A lone aspartate, near the C-terminus, was the only acidic residue in a largely helical site on the bacterial large ribosomal subunit protein uL29. All structures were computed rather than measured, and each outcome came from comparing predicted interfaces.

Target sequence: MEFKELSKKSAADLNTHLLDLRKEQFNLRMQRGAGQQTQTHQFKRVRREIAQIKTLLVSATAVDKK

Starting antibody Fv, numbered sequentially along each chain: VH: QVQLVQSGAEVKKPGSSVKVSCKASGGAIKSLSISWVRQAPGQGLEWMGWIISRTGVINYAQKFQGRVIITADESSNTAYMELNSLKSEDTAVYYCAKTYFKFDEELLTLREGRLSIWGQGTMVTVSS VL: DIVLTQTPLSLPVSLGDQASISCRSSQSVVGSNGISAVHWYLQKPGQSPKLLIYKTSERFSGVPDRFSGSGSGTDFTLKISRVEAEDLGVYFCSQLTPNYSLTFGAGTKLELK

Predicted complex (target, then binder):
Amino acid sequence: MEFKELSKKSAADLNTHLLDLRKEQFNLRMQRGAGQQTQTHQFKRVRREIAQIKTLLVSATAVDKK
Amino acid sequence: QVQLVQSGAEVKKPGSSVKVSCKASGGAIKSLSISWVRQAPGQGLEWMGWIISRTGVINYAQKFQGRVIITADESSNTAYMELNSLKSEDTAVYYCAKTYFKFDEELLTLREGRLSIWGQGTMVTVSS
Amino acid sequence: DIVLTQTPLSLPVSLGDQASISCRSSQSVVGSNGISAVHWYLQKPGQSPKLLIYKTSERFSGVPDRFSGSGSGTDFTLKISRVEAEDLGVYFCSQLTPNYSLTFGAGTKLELK
């Protein structure tokens, strides 16, 4: 789950991983809402990996201008 | 303004490879996302793949997966598309184009994908 | 995946006519702002395609206001209020799919009667 591993993935694989992370994030939230103890390091890991995938998918920051 | 200038026309034999270049001017290639799109004679547009040059993230069209290699080189300010194992059906004009993506923060996904600036095209002819 | 169906495939016109080109997507793809990102390109004879309209209705830089785009959901339209000779060529619609592929319609050839 290191940034180096993520950075080697194709866009299709990053998209698949992102969907899996969103599913995991939902499950962690459901566990907390049901009164179950959630592991805080898993919540932080999931947020970190989502942010890293966003960094990899962000294209050139320049906006086309009219 | 950014311009994309492609390498010249090529005639290739079946089974060989072609590497088309797409040189950026008026901007750094590493600040661009580049798509490759081809058009066989008298046909429509067929997307082959794109690269986010800054991060090296690539997406290939499934039809070309395993035959196409897309790269971007900062030192030459040039993107490349290499197509291997050429067949007569690969005869086409190959375009590079600047691609704009927007990351949708709420949906956590890429959007848009508009091709704002196109190279002049490179004719690749595959014949015996 | 997503298929873009353009109609008509050929549109014969006289100069000064209004023209209307349809693009229908097999699936609705909208952003968090509720806006679809269907784009329109014109390829004039012997030239590279050029961006005309992006995000359904936004004219790209230098595109005359006689071009307009509209649509929502799966149905999108490009209109030309008064066709000029420089408008002749093939029009393509395009969309980024949910798996990050780019797809194109088959094209609509705008040509003189």

At the start, heavy-chain CDR-H2 lay against target Ala11, Leu14, Leu56 and Leu57, while CDR-H3 spanned target Arg22, Lys54 and the aspartate, Asp64. Light-chain CDR-L3 reached target Asn15.

Round 1 tested heavy-chain S31N+K102G. Ser31, in CDR-H1, grazed target Ala60, and Lys102, in CDR-H3, had no stable partner. In silico, the pair lowered affinity. No reliable pose emerged, and the sparse original contacts did not explain the loss.

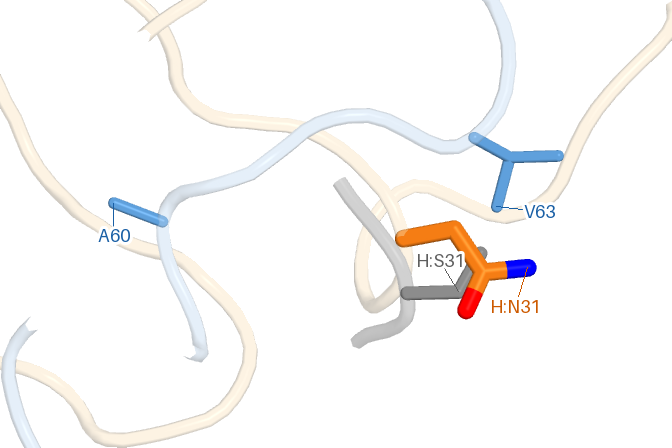
Heavy-chain S31N near target Ala60 and Val63, with the old side chain gray, the new one orange and target residues blue. Here and below, any dashes link polar atoms that lie close in one sampled model; the text counts only contacts that most of the models share.

Round 2 combined heavy-chain Y100P+F101Y with light-chain Y100F. Heavy-chain Tyr100 brushed target Ala62 and Asp64, and the Phe101 backbone hydrogen-bonded to target Ser59. Light-chain Tyr100 both contacted and hydrogen-bonded to target Asn15. Relative to the incumbent, the variant was predicted to bind far worse. Its placement was uncertain, but proline may have distorted CDR-H3, and light-chain phenylalanine lacked a hydroxyl to offer Asn15.

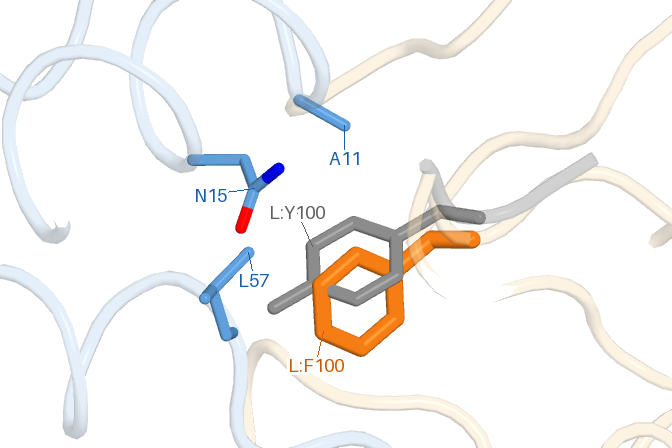
Light-chain Y100F, overlaid on the earlier pose, with target Ala11, Asn15 and Leu57.

Round 3 introduced heavy-chain S31T+K98L, replacing the serine beside target Ala60 and a CDR-H3 lysine salt-bridged to target Asp64. Predicted engagement remained about steady, and the incumbent stayed. Thr31 formed a backbone hydrogen bond with target Thr61, Leu98 rested against target Val63, and heavy-chain Ser116 lost its bond to Asp64. The new contacts may have compensated, or the Asp64 pairings may have contributed little.

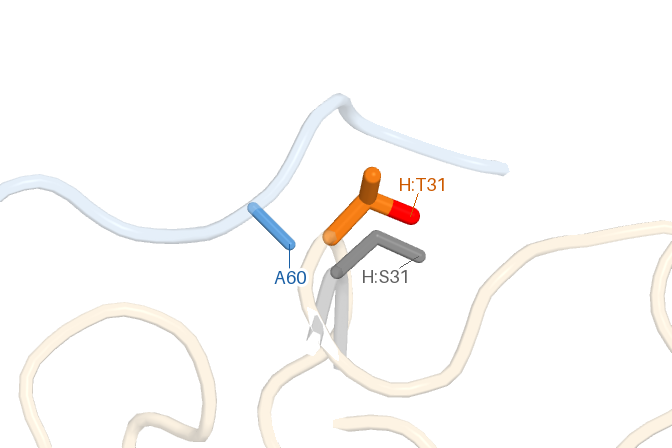
Heavy-chain S31T beside target Ala60.

Round 4 tested heavy-chain I52Y+F103L+S116D. Ile52, in CDR-H2, lay against target Leu57, Phe103 covered target Lys54 and Leu57, and Ser116 hydrogen-bonded to target Asp64. The binder showed a large predicted loss of affinity and could not be placed reliably. Tyrosine may have crowded the helix, and Asp116 may have repelled Asp64.

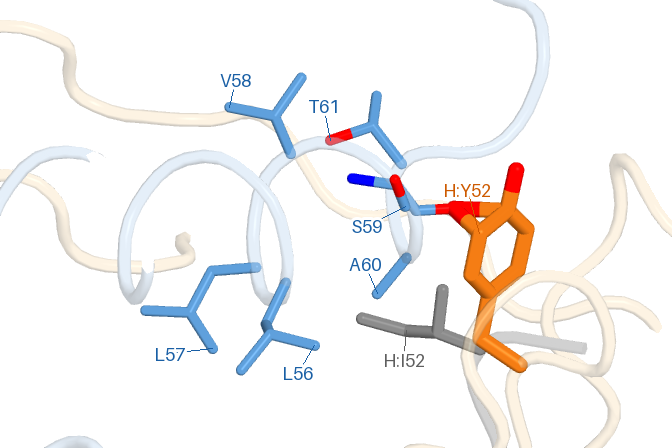
Heavy-chain I52Y with target residues Leu56 through Thr61.

Round 5 joined heavy-chain S53P+I58V to light-chain Y100G. In CDR-H2, Ser53 had no lasting contact, and Ile58 bonded backbone to backbone with target Ala11. The light-chain tyrosine lay against target Asn15. The result was a much weaker predicted binder, with an unresolved pose. Glycine removed the ring that met Asn15, although proline could also have strained CDR-H2.

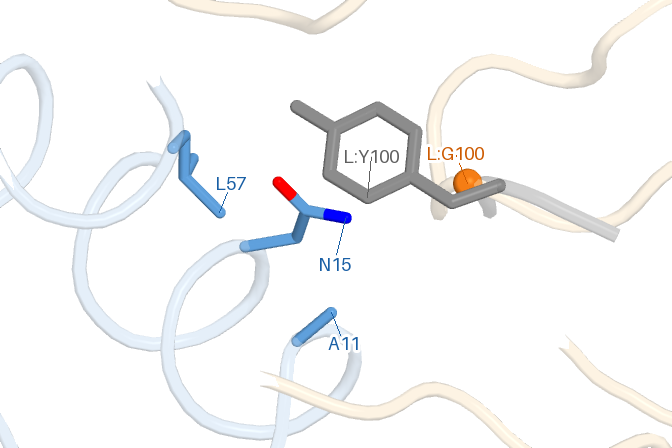
Light-chain Y100G with target Ala11, Asn15 and Leu57.

Round 6 examined heavy-chain K98I+F101L, at the salt bridge to target Asp64 and the backbone bond to target Ser59. The variant was classed as roughly affinity-preserving in the model and was not retained. Ile98 found no partner, Leu101 only skimmed Ser59, and heavy-chain Tyr100 settled against target Thr61. Having twice been removed without evident cost, the salt bridge appeared dispensable.

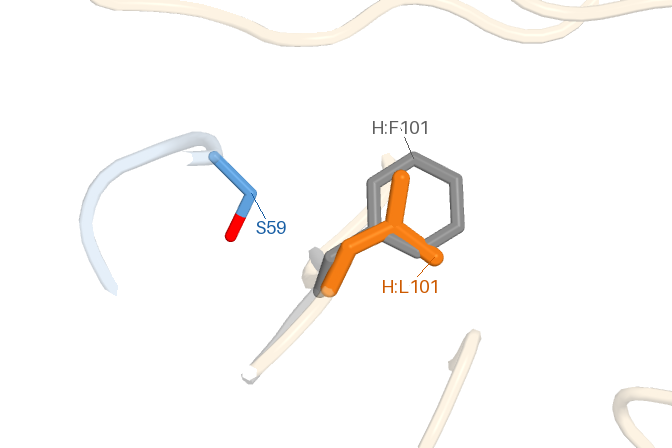
Heavy-chain F101L beside target Ser59.

Round 7 tested heavy-chain S31T+N59D+F101V. Ser31 bordered target Ala60, Asn59 in CDR-H2 lay against target Ala11, and Phe101 bonded to target Ser59. In silico, these changes reduced affinity, leaving no dependable pose. Since Thr31 had been tolerated earlier, the likelier causes were a charge beside nonpolar Ala11 or a short, branched valine in CDR-H3.

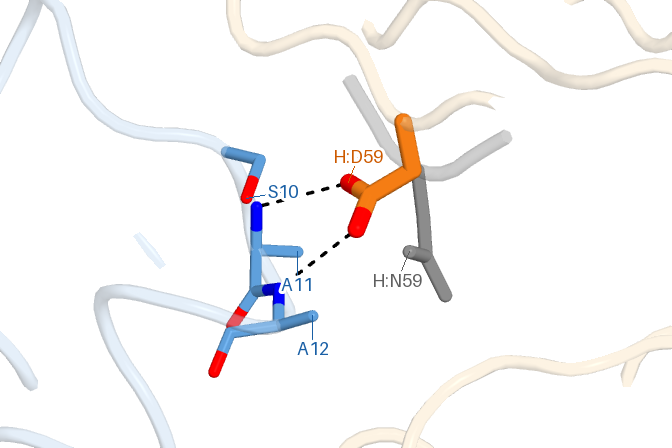
Heavy-chain N59D with target Ser10, Ala11 and Ala12.

Round 8 paired heavy-chain I58V+L107F, at residues whose backbones hydrogen-bonded to target Ala11 and Arg22, respectively. The variant was predicted to bind better than the incumbent and replaced it. Both bonds survived, as backbone bonds can when side chains change, but the pose shifted. Heavy-chain Ser33 and Asn59 gained bonds to the backbones of target Ala60 and Ala12, and Ile52 moved from target Leu57 to Ala60. Heavy-chain Thr55 lost its bond to target Leu56, and Val57 lost contact with that leucine. The reseating may have produced the gain, which could not be assigned to either change alone.

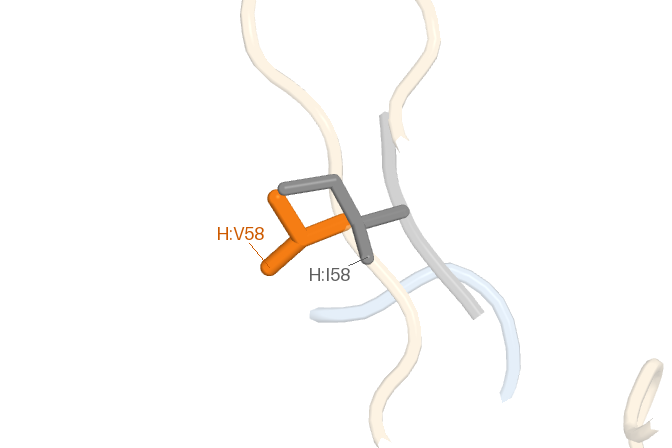
Heavy-chain I58V, with no target residue near enough to be drawn.

Round 9 applied heavy-chain V58T+F103L. Val58 held the backbone bond to target Ala11, and Phe103 covered target Lys54, Leu57 and Val58. Modelled engagement was essentially unchanged, so the incumbent stood. Thr58 kept the bond, while Leu103 touched only target Val58. Heavy-chain Arg54, Val57 and Glu106 gained contacts with target Ser59, Leu56 and Arg22, respectively, perhaps offsetting the smaller side chain and the bonds lost to target Ala60 and Asn15.

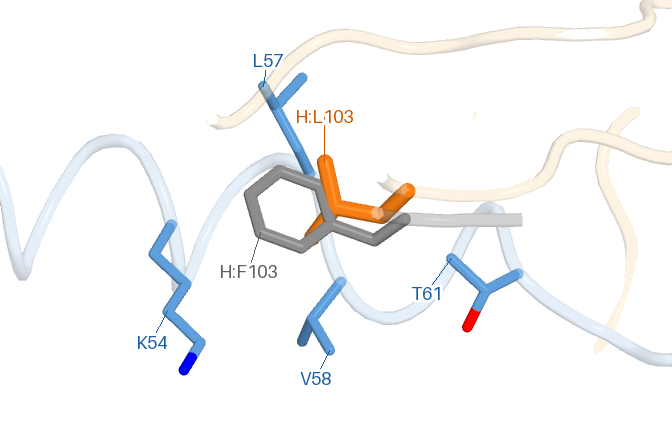
Heavy-chain F103L with target Lys54, Leu57, Val58 and Thr61.

Round 10 combined heavy-chain S33T+T99V with light-chain T56V. Ser33, in CDR-H1, bonded to the target Ala60 backbone, whereas the threonines, in CDR-H3 and CDR-L2, had no persistent contacts. The binder showed a predicted gain in affinity and became the incumbent. Thr33 retained the bond, neither valine engaged the target, and light-chain Pro98 lost a backbone bond to target Asn15. These contacts did not account for the gain, although threonine's extra methyl may have steadied its hydroxyl.

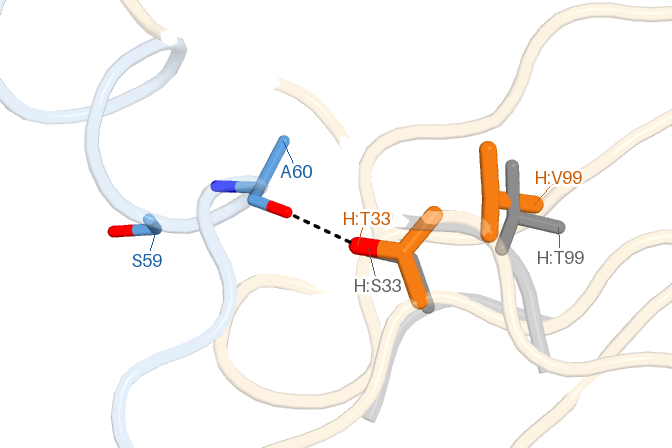
Heavy-chain S33T+T99V with target Ser59 and Ala60.

Round 11 tested heavy-chain R54S+V57E in CDR-H2. Arg54 grazed target Ser59, and Val57 sat against target Ala11 and Leu14. The design ended up a far weaker binder by prediction, without a credible pose. Burying glutamate against those nonpolar residues was a plausible cause, though not an isolated one.

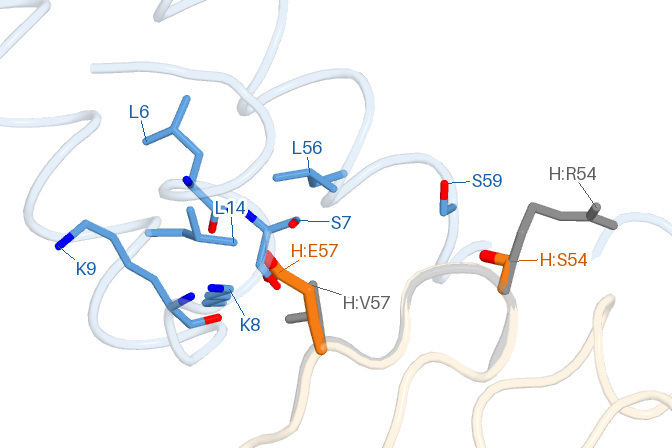
Heavy-chain R54S+V57E, overlaid on the earlier pose, near target Leu14, Leu56 and Ser59.

Round 12 introduced heavy-chain T33S+F101L, where Thr33 bonded to target Ala60 and Phe101 now lay against it. The variant was classed as affinity-lowering in the model. Ser33 merely brushed Ala60, Leu101 brushed target Thr61, and heavy-chain Leu110 and Tyr100 left target Ala60 and Ala62, respectively. Contacts returned at target Leu56, Leu57 and Asn15 but apparently did not compensate. Both substituted residues had been tolerated before, suggesting that their cost depended on the newer arrangement around Ala60.

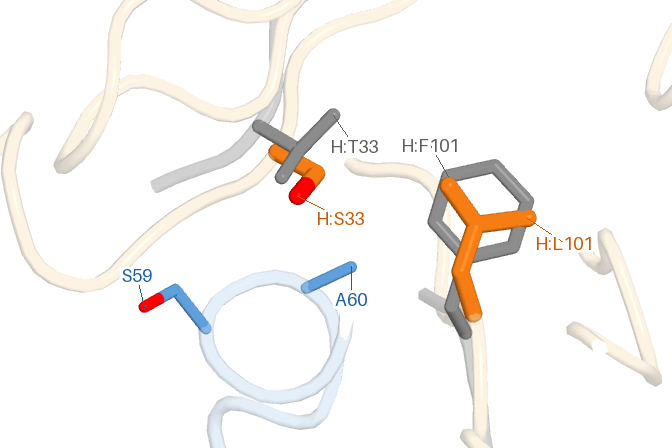
Heavy-chain T33S+F101L with target Ser59 and Ala60.

Round 13 tested heavy-chain I52F+V57I+E105R. Ile52 contacted target Ser59 and Ala60, Val57 contacted target Ala11 and Leu14, and Glu105 in CDR-H3 was salt-bridged to target Lys54. In silico, affinity fell sharply and the pose was indeterminate. Arginine would have faced a like charge, and an aromatic ring at heavy-chain position 52 may again have been too bulky.

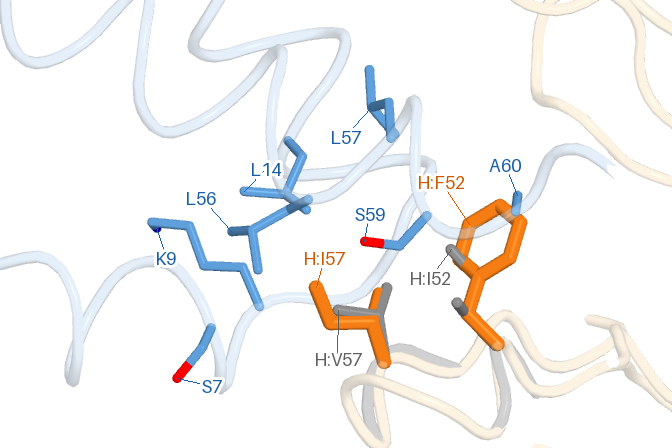
Heavy-chain I52F+V57I, overlaid on the earlier pose, near target Leu14, Leu56, Ser59 and Ala60.

Round 14 examined heavy-chain E105L+L108T, replacing the CDR-H3 partners of target Lys54 and Leu18. Relative to the incumbent, the variant was expected to bind far worse. No trustworthy pose was obtained, but leucine could not form the salt bridge, and threonine offered Leu18 less hydrophobic surface.

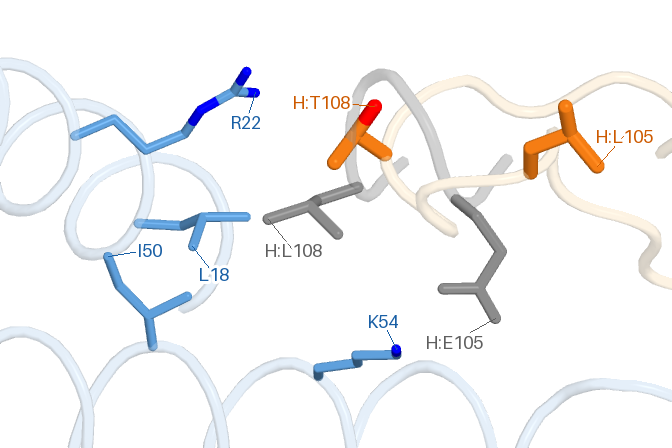
Heavy-chain E105L+L108T, overlaid on the earlier pose, with target Leu18, Arg22, Ile50 and Lys54.

Round 15 tested heavy-chain T55N+Y100H. Thr55, in CDR-H2, rested on target Leu56, and Tyr100 on target Ala62. Predicted engagement intensified, and both changes were kept. Asn55 stayed against Leu56 and hydrogen-bonded to its backbone, while His100 had no regular partner. The longer amide plausibly restored the bond lost in round 8, although its effect was not separated from that of histidine.

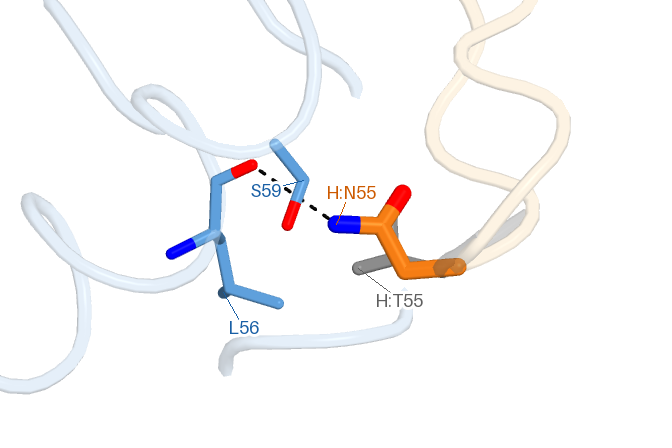
Heavy-chain T55N with target Leu56 and Ser59.

The round 15 design was the best overall, with a confidently modelled interface and far better predicted binding than the start. It carried heavy-chain S33T+T55N+I58V+T99V+Y100H+L107F and light-chain T56V.

Final sequence: VH: QVQLVQSGAEVKKPGSSVKVSCKASGGAIKSLTISWVRQAPGQGLEWMGWIISRNGVVNYAQKFQGRVIITADESSNTAYMELNSLKSEDTAVYYCAKVHFKFDEEFLTLREGRLSIWGQGTMVTVSS VL: DIVLTQTPLSLPVSLGDQASISCRSSQSVVGSNGISAVHWYLQKPGQSPKLLIYKVSERFSGVPDRFSGSGSGTDFTLKISRVEAEDLGVYFCSQLTPNYSLTFGAGTKLELK

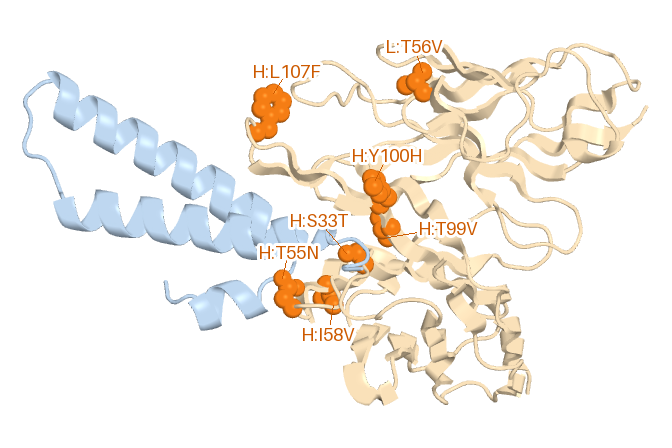
The final complex, with the target pale blue, the binder pale orange and side chains differing from the start as orange spheres.

The predictions favored polar groups directed at the target backbone: heavy-chain Thr33 at Ala60, Asn55 at Leu56 and Asn59 at Ala12. Heavy-chain position 58 bonded to target Ala11 through its own backbone and accepted isoleucine, valine or threonine. Hydrophobic side chains surrounded these bonds, with heavy-chain Trp50 and Val57 on target Ala11, Val57 also on Leu14, Ile52, Phe101 and Leu110 around Ala60, and Leu108 on Leu18. Heavy-chain Phe103 covered target Lys54 through Val58, though leucine was tolerated there. The favored designs also kept heavy-chain Glu105 opposite target Lys54 and light-chain Tyr100 against target Asn15, whereas a salt bridge to target Asp64 appeared optional.

Although always tested alongside other changes, the features disfavored by the predictions were aromatics at heavy-chain position 52, acidic residues facing target Ala11, new prolines or glycines in the binding loops, and loss of heavy-chain Glu105 or light-chain Tyr100.